# Shaping a minibinder against a (2Fe-2S)-binding protein

The site on this (2Fe-2S)-binding protein from Pseudomonadota posed a mixed chemical problem. Greasy side chains lay among charged ones, beside glycine-rich loops offering backbone groups for hydrogen bonding. A binder had to cover the nonpolar patches without stranding polar groups away from water.

The target sequence: MPRRIKLQFNGCPVQCDVADHTTLAELIRDGLGAMGTKVACNQAACGACTVVLDDEAVFACHTLAAQADGGVLQTIEGLASGGTLHPLQQAFIEHDALQCGFCTPGMLMTLKASFDAGVPADRDRIARAISGNICRCGAYPSILDAACDAFAQRA

The starting minibinder, 88 residues long: MEKLNLGRKTAKEILEFARKQLKKFIKDEKELDKLIEELAALFLAGYFYPGEKYENNPAVSESFKKKVKIIIEEDKNGDHYLILKPKQ

Predicted structure:
Amino acid sequence: MPRRIKLQFNGCPVQCDVADHTTLAELIRDGLGAMGTKVACNQAACGACTVVLDDEAVFACHTLAAQADGGVLQTIEGLASGGTLHPLQQAFIEHDALQCGFCTPGMLMTLKASFDAGVPADRDRIARAISGNICRCGAYPSILDAACDAFAQRA
Amino acid sequence: MEKLNLGRKTAKEILEFARKQLKKFIKDEKELDKLIEELAALFLAGYFYPGEKYENNPAVSESFKKKVKIIIEEDKNGDHYLILKPKQ
Repeated sequence: MPRRIKLQFNGCPVQCDVADHTTLAELIRDGLGAMGTKVACNQAACGACTVVLDDEAVFACHTLAAQADGGVLQTIEGLASGGTLHPLQQAFIEHDALQCGFCTPGMLMTLKASFDAGVPADRDRIARAISGNICRCGAYPSILDAACDAFAQRA
Repeated sequence: MEKLNLGRKTAKEILEFARKQLKKFIKDEKELDKLIEELAALFLAGYFYPGEKYENNPAVSESFKKKVKIIIEEDKNGDHYLILKPKQ
């Protein structure tokens, strides 16, 4: 039986009808048309689907859409506020922190949650924050370099 | 019409190609810079696949949607190519 939910999606109020079993990833991709949230493993094992719900990084493939009711949902599409790239996005370009780009949206959203939470620009802390995000292209050193740069620029 | 093989290209190489192509029909440097940033956001969001619809990306301005057509072609070997055209 579908239920009506309301949430803030990248700063815009939206209403959606969802089934009890609809995942957040399904809502984002199929219901909201935001294809930047990628699903690879669909088992909460790789982090490609990571989005920010109520300031927390979550695996959208294993979060129910109904859990976002009344919440604030941010996806990669909302990261570039006001047409200006986020410092994390700039740093990813500057450090060549991607190749195929499939892991990049989830990686950036995981980092955004830590960025906003004020996690120090400490390579070990940042490495732990992204430990749930698998990068199949082997871009981890560049990702950590980019994240450290962006985190340091907050001050 | 020039095209770029997306295989093993850095973001910088892709954006340099994009600037070169957009300069052919976008003359205002400030507008060009903004369009390049929007392309960068699309690339980082993984919208450079065949069939992906960038019109649903809320970071993409109406000006971008009206001026630029993004085409991703796949050849017989599975290589993907980027083409940027004026919309009109």

All structures and binding outcomes here were computed, and none was measured. Each design was built from and compared with the best so far, called the reference. Swaps always refer to the binder.

## 1. Y49L

The binder's loop residue Tyr49 only grazed the target's Cys100 and Phe102. Replacing it with leucine left predicted binding comparable to the reference, so the swap was not kept. Leu49 packed against Phe102, a reasonable nonpolar pairing that apparently added little.

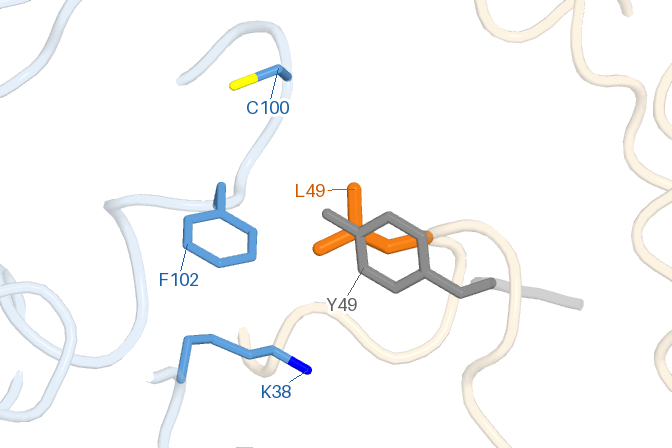
Y49L near the target's Lys38, Cys100 and Phe102, with the old side chain gray, the new one orange and target residues blue. Dashes in these pictures mark polar contacts in a single prediction; only those that persist from model to model count as bonds in the text.

## 2. A41K

Ala41, in the binder's second helix, lightly brushed the target's Ala80, Leu85 and Gln89. With the reference as baseline, A41K lowered predicted affinity and was dropped. Lys41 packed against Ala80 and Leu85, so more contact did not mean a better design. The long side chain may have crowded this spot.

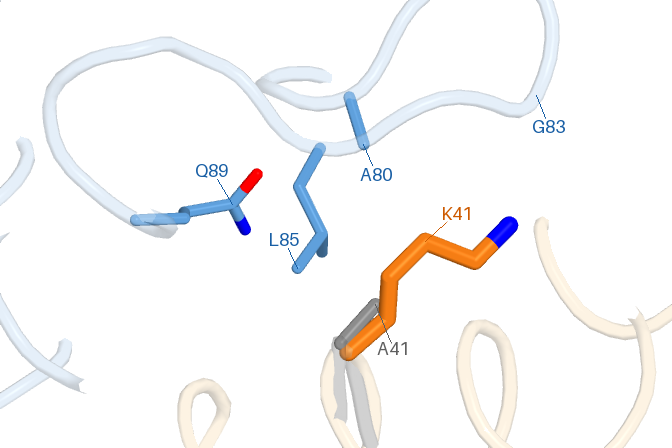
A41K beside the target's Ala80, Leu85 and Gln89.

## 3. F43Y

Phe43, also in the second helix, rested on the target's Leu98. F43Y was predicted to enhance affinity, and this design became the reference. Tyr43 kept the same packing, while the binder's Lys12 lost a hydrogen bond to the target's Glu94 backbone. The contacts did not explain the gain, though a hydroxyl could suit a ring partly exposed to water.

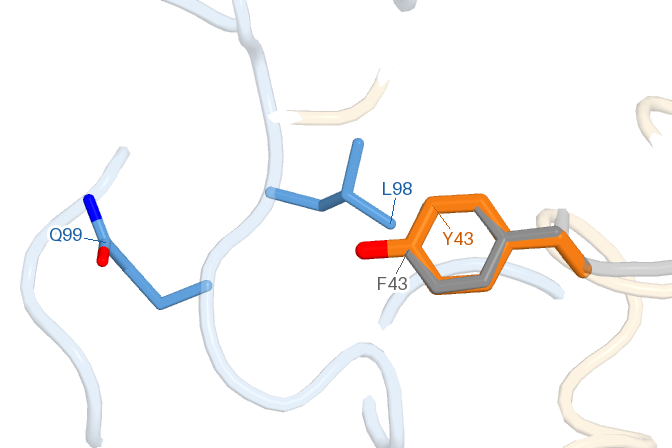
F43Y beside the target's Leu98 and Gln99.

## 4. G7F, A45G and V60I

The binder's loop residues Gly7 and Val60 had no steady target contact, while Ala45, ending the second helix, packed on the target's Ile76. Together the swaps shifted modelled binding favorably, and all were carried forward.

Phe7 and Ile60 stayed clear of the target, and Gly45 just skimmed Gly36, Lys38, Ile76 and Pro105. The binder's Tyr49 gained packing on the target's Phe102 and a hydrogen bond to its backbone. Losing a methyl group may have let the neighboring loop settle closer, but no swap could be credited alone.

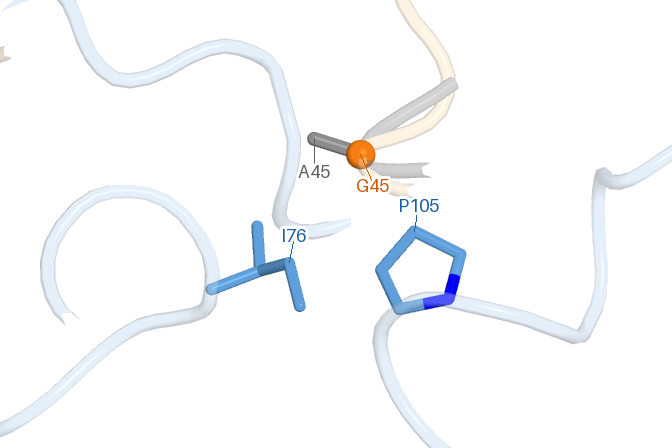
A45G near the target's Ile76 and Pro105.

## 5. G45L

The binder's Gly45 lay close to the target's Gly36, Lys38, Ile76 and Pro105 but hardly touched them. Leucine here greatly reduced predicted binding and was rejected.

Leu45 packed on the target's Gly36, Ile76 and Glu77, and its backbone bonded to Lys38. However, hydrogen bonds vanished from the binder's Gly46 to Lys38, Tyr47 to the Met35 backbone, and Ala11 to Asp96. The added bulk probably wedged the binder out of position.

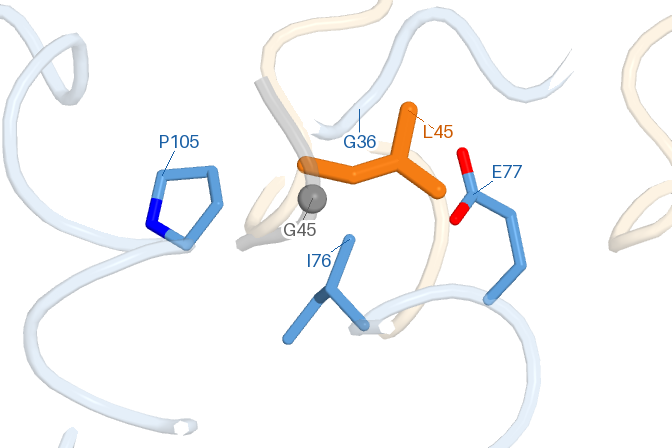
G45L among the target's Gly36, Ile76, Glu77 and Pro105.

## 6. Y49L

In the current reference, the binder's Tyr49 packed on the target's Phe102 and hydrogen-bonded to the backbone of Cys100 and Phe102. Retested in this setting, Y49L held predicted affinity near baseline, and tyrosine stayed.

Leu49 kept the packing without the hydrogen bonds. Elsewhere, the binder's Glu52 gained a salt bridge to the target's Arg29, and Pro58 reached Phe9. Either these compensated or tyrosine's bonds contributed little.

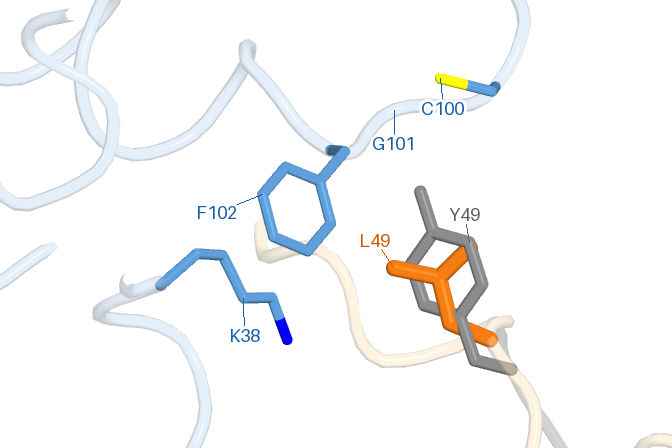
Y49L beside the target's Cys100, Gly101 and Phe102.

## 7. Y43M, G46W and E52M

The binder's Tyr43 packed on the target's Leu98. In the following loop, the Gly46 backbone bonded to Lys38, while Glu52 formed a salt bridge with that lysine and touched Met35. The combined swaps were predicted to weaken binding severely and were discarded.

Trp46 kept its backbone bond, packed on the target's Lys38, Gly101 and Phe102, and bonded to the Cys100 backbone. But Met43 lost Leu98, neutral Met52 lost the salt bridge, and Tyr49 lost its hydrogen bonds. These losses plausibly outweighed the new packing, although individual costs were unresolved.

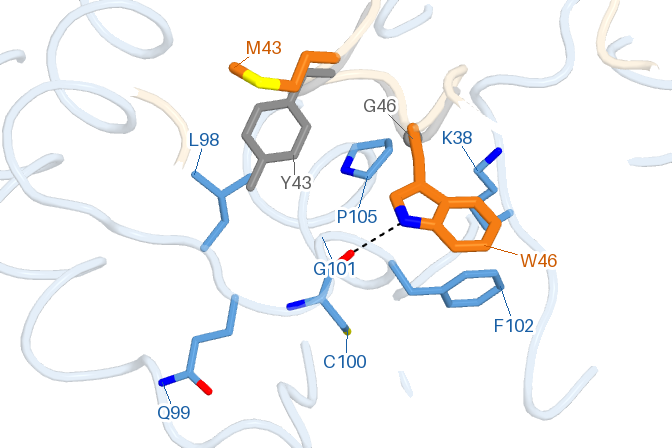
G46W and Y43M near the target's Lys38, Leu98, Cys100 and Phe102.

## 8. A11H, K12A and A41S

In the binder's first helix, Ala11 packed on the target's Ile93 and bonded through its backbone to Asp96, while Lys12 formed a salt bridge with Glu94. Ala41 grazed Leu85 and Gln89. Placed in the reference, these swaps shifted modelled binding sharply for the worse and were not retained.

His11 added bonds to the target's Phe92 and Ile93 backbone and packing on Asp96 and Leu98. Ala12 lost contact, Ser41 barely made any, and the binder's Ala40 and Leu44 came off Leu85 and Leu98, respectively. The missing charge pair and loosened helix packing were both possible causes.

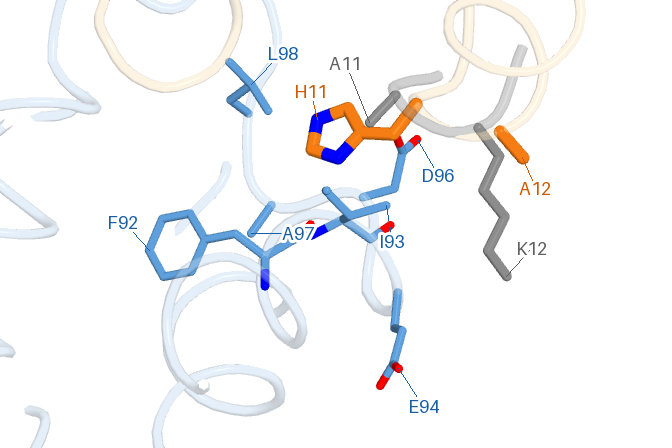
A11H and K12A near the target's Phe92, Ile93, Glu94 and Asp96.

## 9. Y47H

The binder's loop residue Tyr47 packed on the target's Met35, Gly36 and Glu77, hydrogen-bonding to Glu77 and the backbone of the other two. Histidine reduced predicted binding, so tyrosine remained.

His47 held on to Met35 and Glu77 but lost Gly36 and the bonds to the target backbone. The binder's Ala11 and Tyr49 also lost hydrogen bonds. The shorter ring probably could not span the same partners.

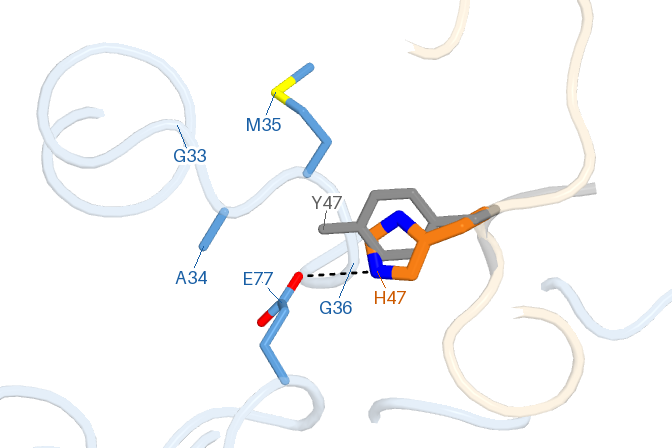
Y47H beside the target's Met35, Gly36 and Glu77.

## 10. K12E, Y47N and N57R

The binder's Lys12 paired with the target's Glu94, Tyr47 bridged Met35, Gly36 and Glu77, and loop residue Asn57 leaned on Glu77. Predicted affinity fell far below baseline with these swaps, and the reference stood.

No reliable bound arrangement emerged, so new contacts could not be read. Glu12 might have repelled Glu94, and Asn47 lacked tyrosine's reach, but both explanations remained conjecture.

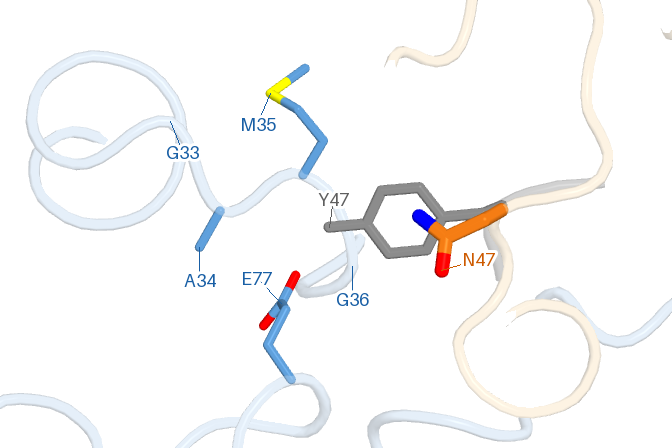
Y47N near the target's Met35, Gly36 and Glu77.

## 11. A41L

The binder's Ala41 sat at the edge of contact with the target's Leu85 and Gln89. A41L was computed to lower affinity and was set aside.

Leu41 packed on the target's Ala80 and Leu85, while the binder's Ala40 lost Leu85 and Ala59 lost Glu77. Since lysine and leucine had both fared worse, size seemed a likelier problem than charge.

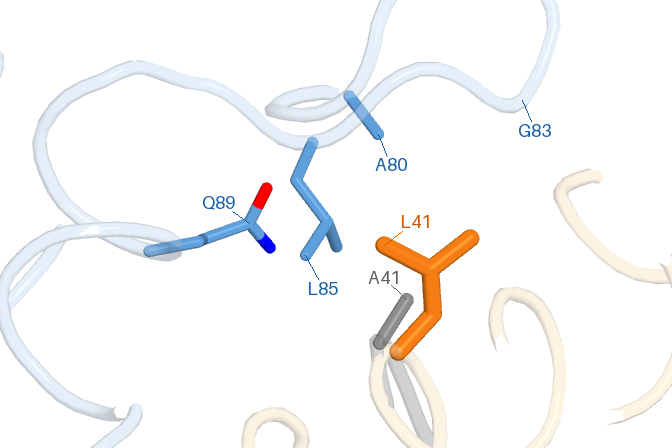
A41L beside the target's Ala80, Leu85 and Gln89.

## 12. K12F, A40H and E52R

The binder's Lys12 and Glu52 formed salt bridges with the target's Glu94 and Lys38, respectively, and Ala40 in the second helix packed on Leu85. These swaps together moved predicted binding strongly downward and were abandoned.

The model could not place this binder with confidence. Phe12 could form no salt bridge, Arg52 put like charge near Lys38, and His40 added bulk, so any of them might have contributed.

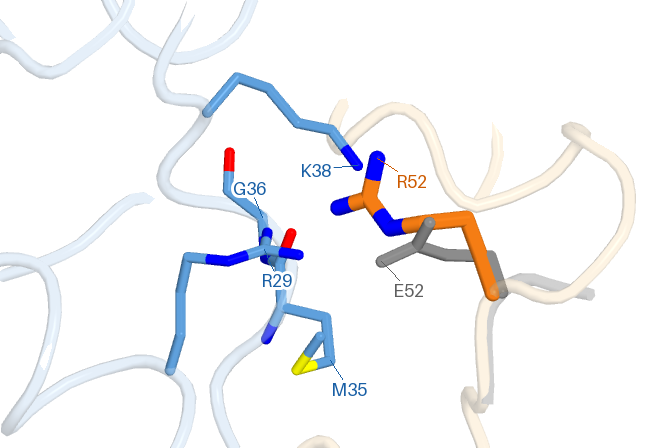
E52R, overlaid on the reference pose, near the target's Arg29, Met35 and Lys38.

## 13. L4I

Leu4, in a loop near the binder's N-terminus, had no steady target contact. Isoleucine improved predicted binding, and this design became the reference.

Ile4 did not engage the target either, but the binder's Phe7 now packed on the target's Cys100, and Leu44 reached Thr104. The altered branching may have adjusted the binder's internal packing and so helped indirectly.

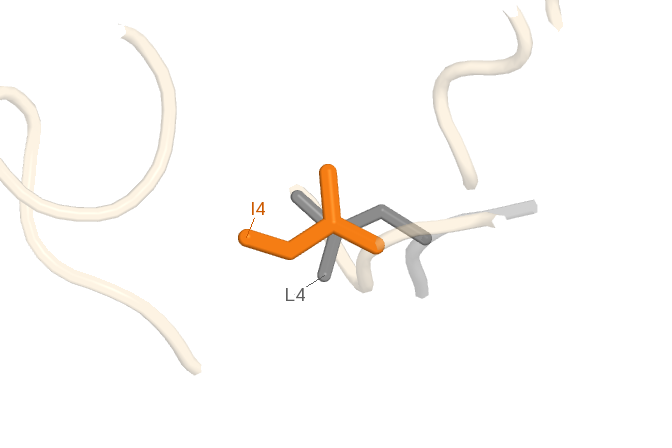
L4I, with no target residue close enough to be drawn.

## 14. A41V, G45N and Y47K

The binder's Ala41 grazed the target's Ala80, Leu85 and Gln89, and Gly45 skimmed Gly36, Ile76 and Pro105. Tyr47 held Met35, Gly36 and Glu77. Against the new baseline, the swaps lowered predicted affinity steeply and were not adopted.

Val41 still made little contact, while Asn45 packed on the target's Gly36 and Ile76 and took over Gly46's backbone bond to Lys38. Lys47 lay against entirely different target residues, Leu98, Gln99 and Cys100. The newly gained Phe7 and Leu44 contacts disappeared too, suggesting a rearranged interface.

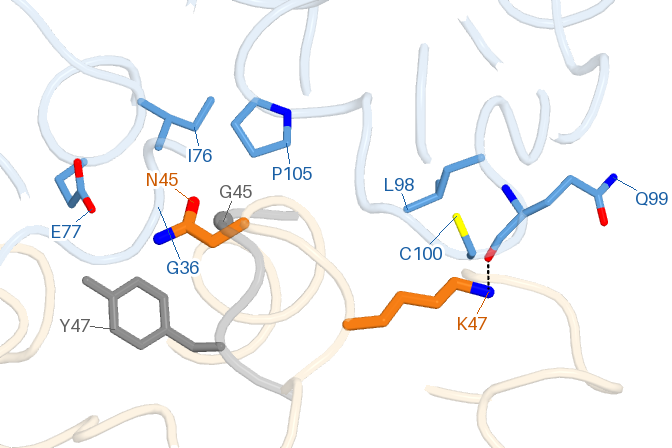
Y47K and G45N, with the earlier binder overlaid on the new pose, near the target's Gly36, Ile76, Glu77 and Gln99.

## 15. L15F, L44Y and N56T

The binder's Leu15, in the first helix, packed on the target's Ile93. Leu44, in the second, nestled among Gln89, Ile93, Leu98 and Thr104, while loop residue Asn56 brushed Gly33. This variant was predicted to bind far more weakly and was not kept.

No trustworthy pose was obtained. Larger aromatic rings may have overfilled the space around Ile93, though no swap was tested alone.

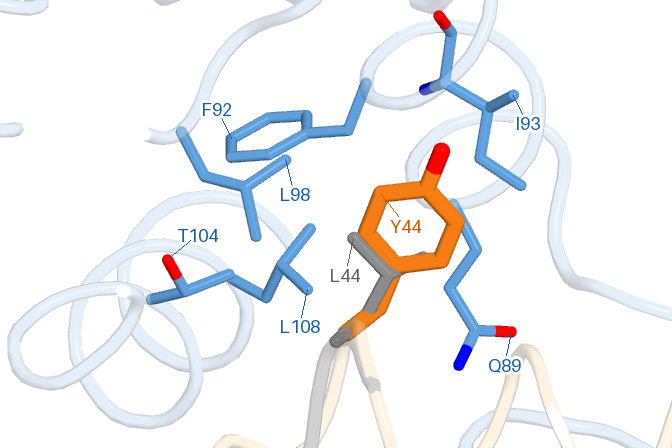
L44Y, overlaid on the reference pose, among the target's Gln89, Ile93, Leu98 and Thr104.

## What the predictions favored

Design 13 was the best overall, carrying L4I, G7F, F43Y, A45G and V60I. It had a confidently modelled interface and far better predicted binding than the start.

Its sequence: MEKINLFRKTAKEILEFARKQLKKFIKDEKELDKLIEELAALYLGGYFYPGEKYENNPAISESFKKKVKIIIEEDKNGDHYLILKPKQ

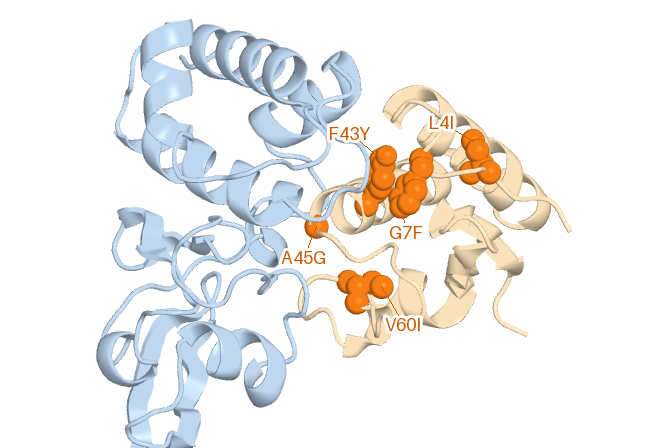
The final complex, with the target pale blue, the binder pale orange and side chains differing from the start shown as orange spheres.

The predictions favored a binder that covered the target's Ile93 and Leu98 with nonpolar side chains at 11, 15 and 44 and tyrosine at 43. Tyr47 appeared especially useful for linking the target's Met35 and Gly36 backbone to Glu77, whereas position 49 accepted tyrosine or leucine against Phe102. Isoleucine was preferred at 4, away from the interface.

The best design also paired its Lys12 with the target's Glu94, and its Glu52 and Gly46 backbone with Lys38, although these positions were changed only alongside others. Small residues were favored along the second helix, with alanine at 41 and glycine at 45. The clearest things to avoid were bulk at those positions and a shorter ring at 47, since added local packing did not make up for disturbing the surrounding fit.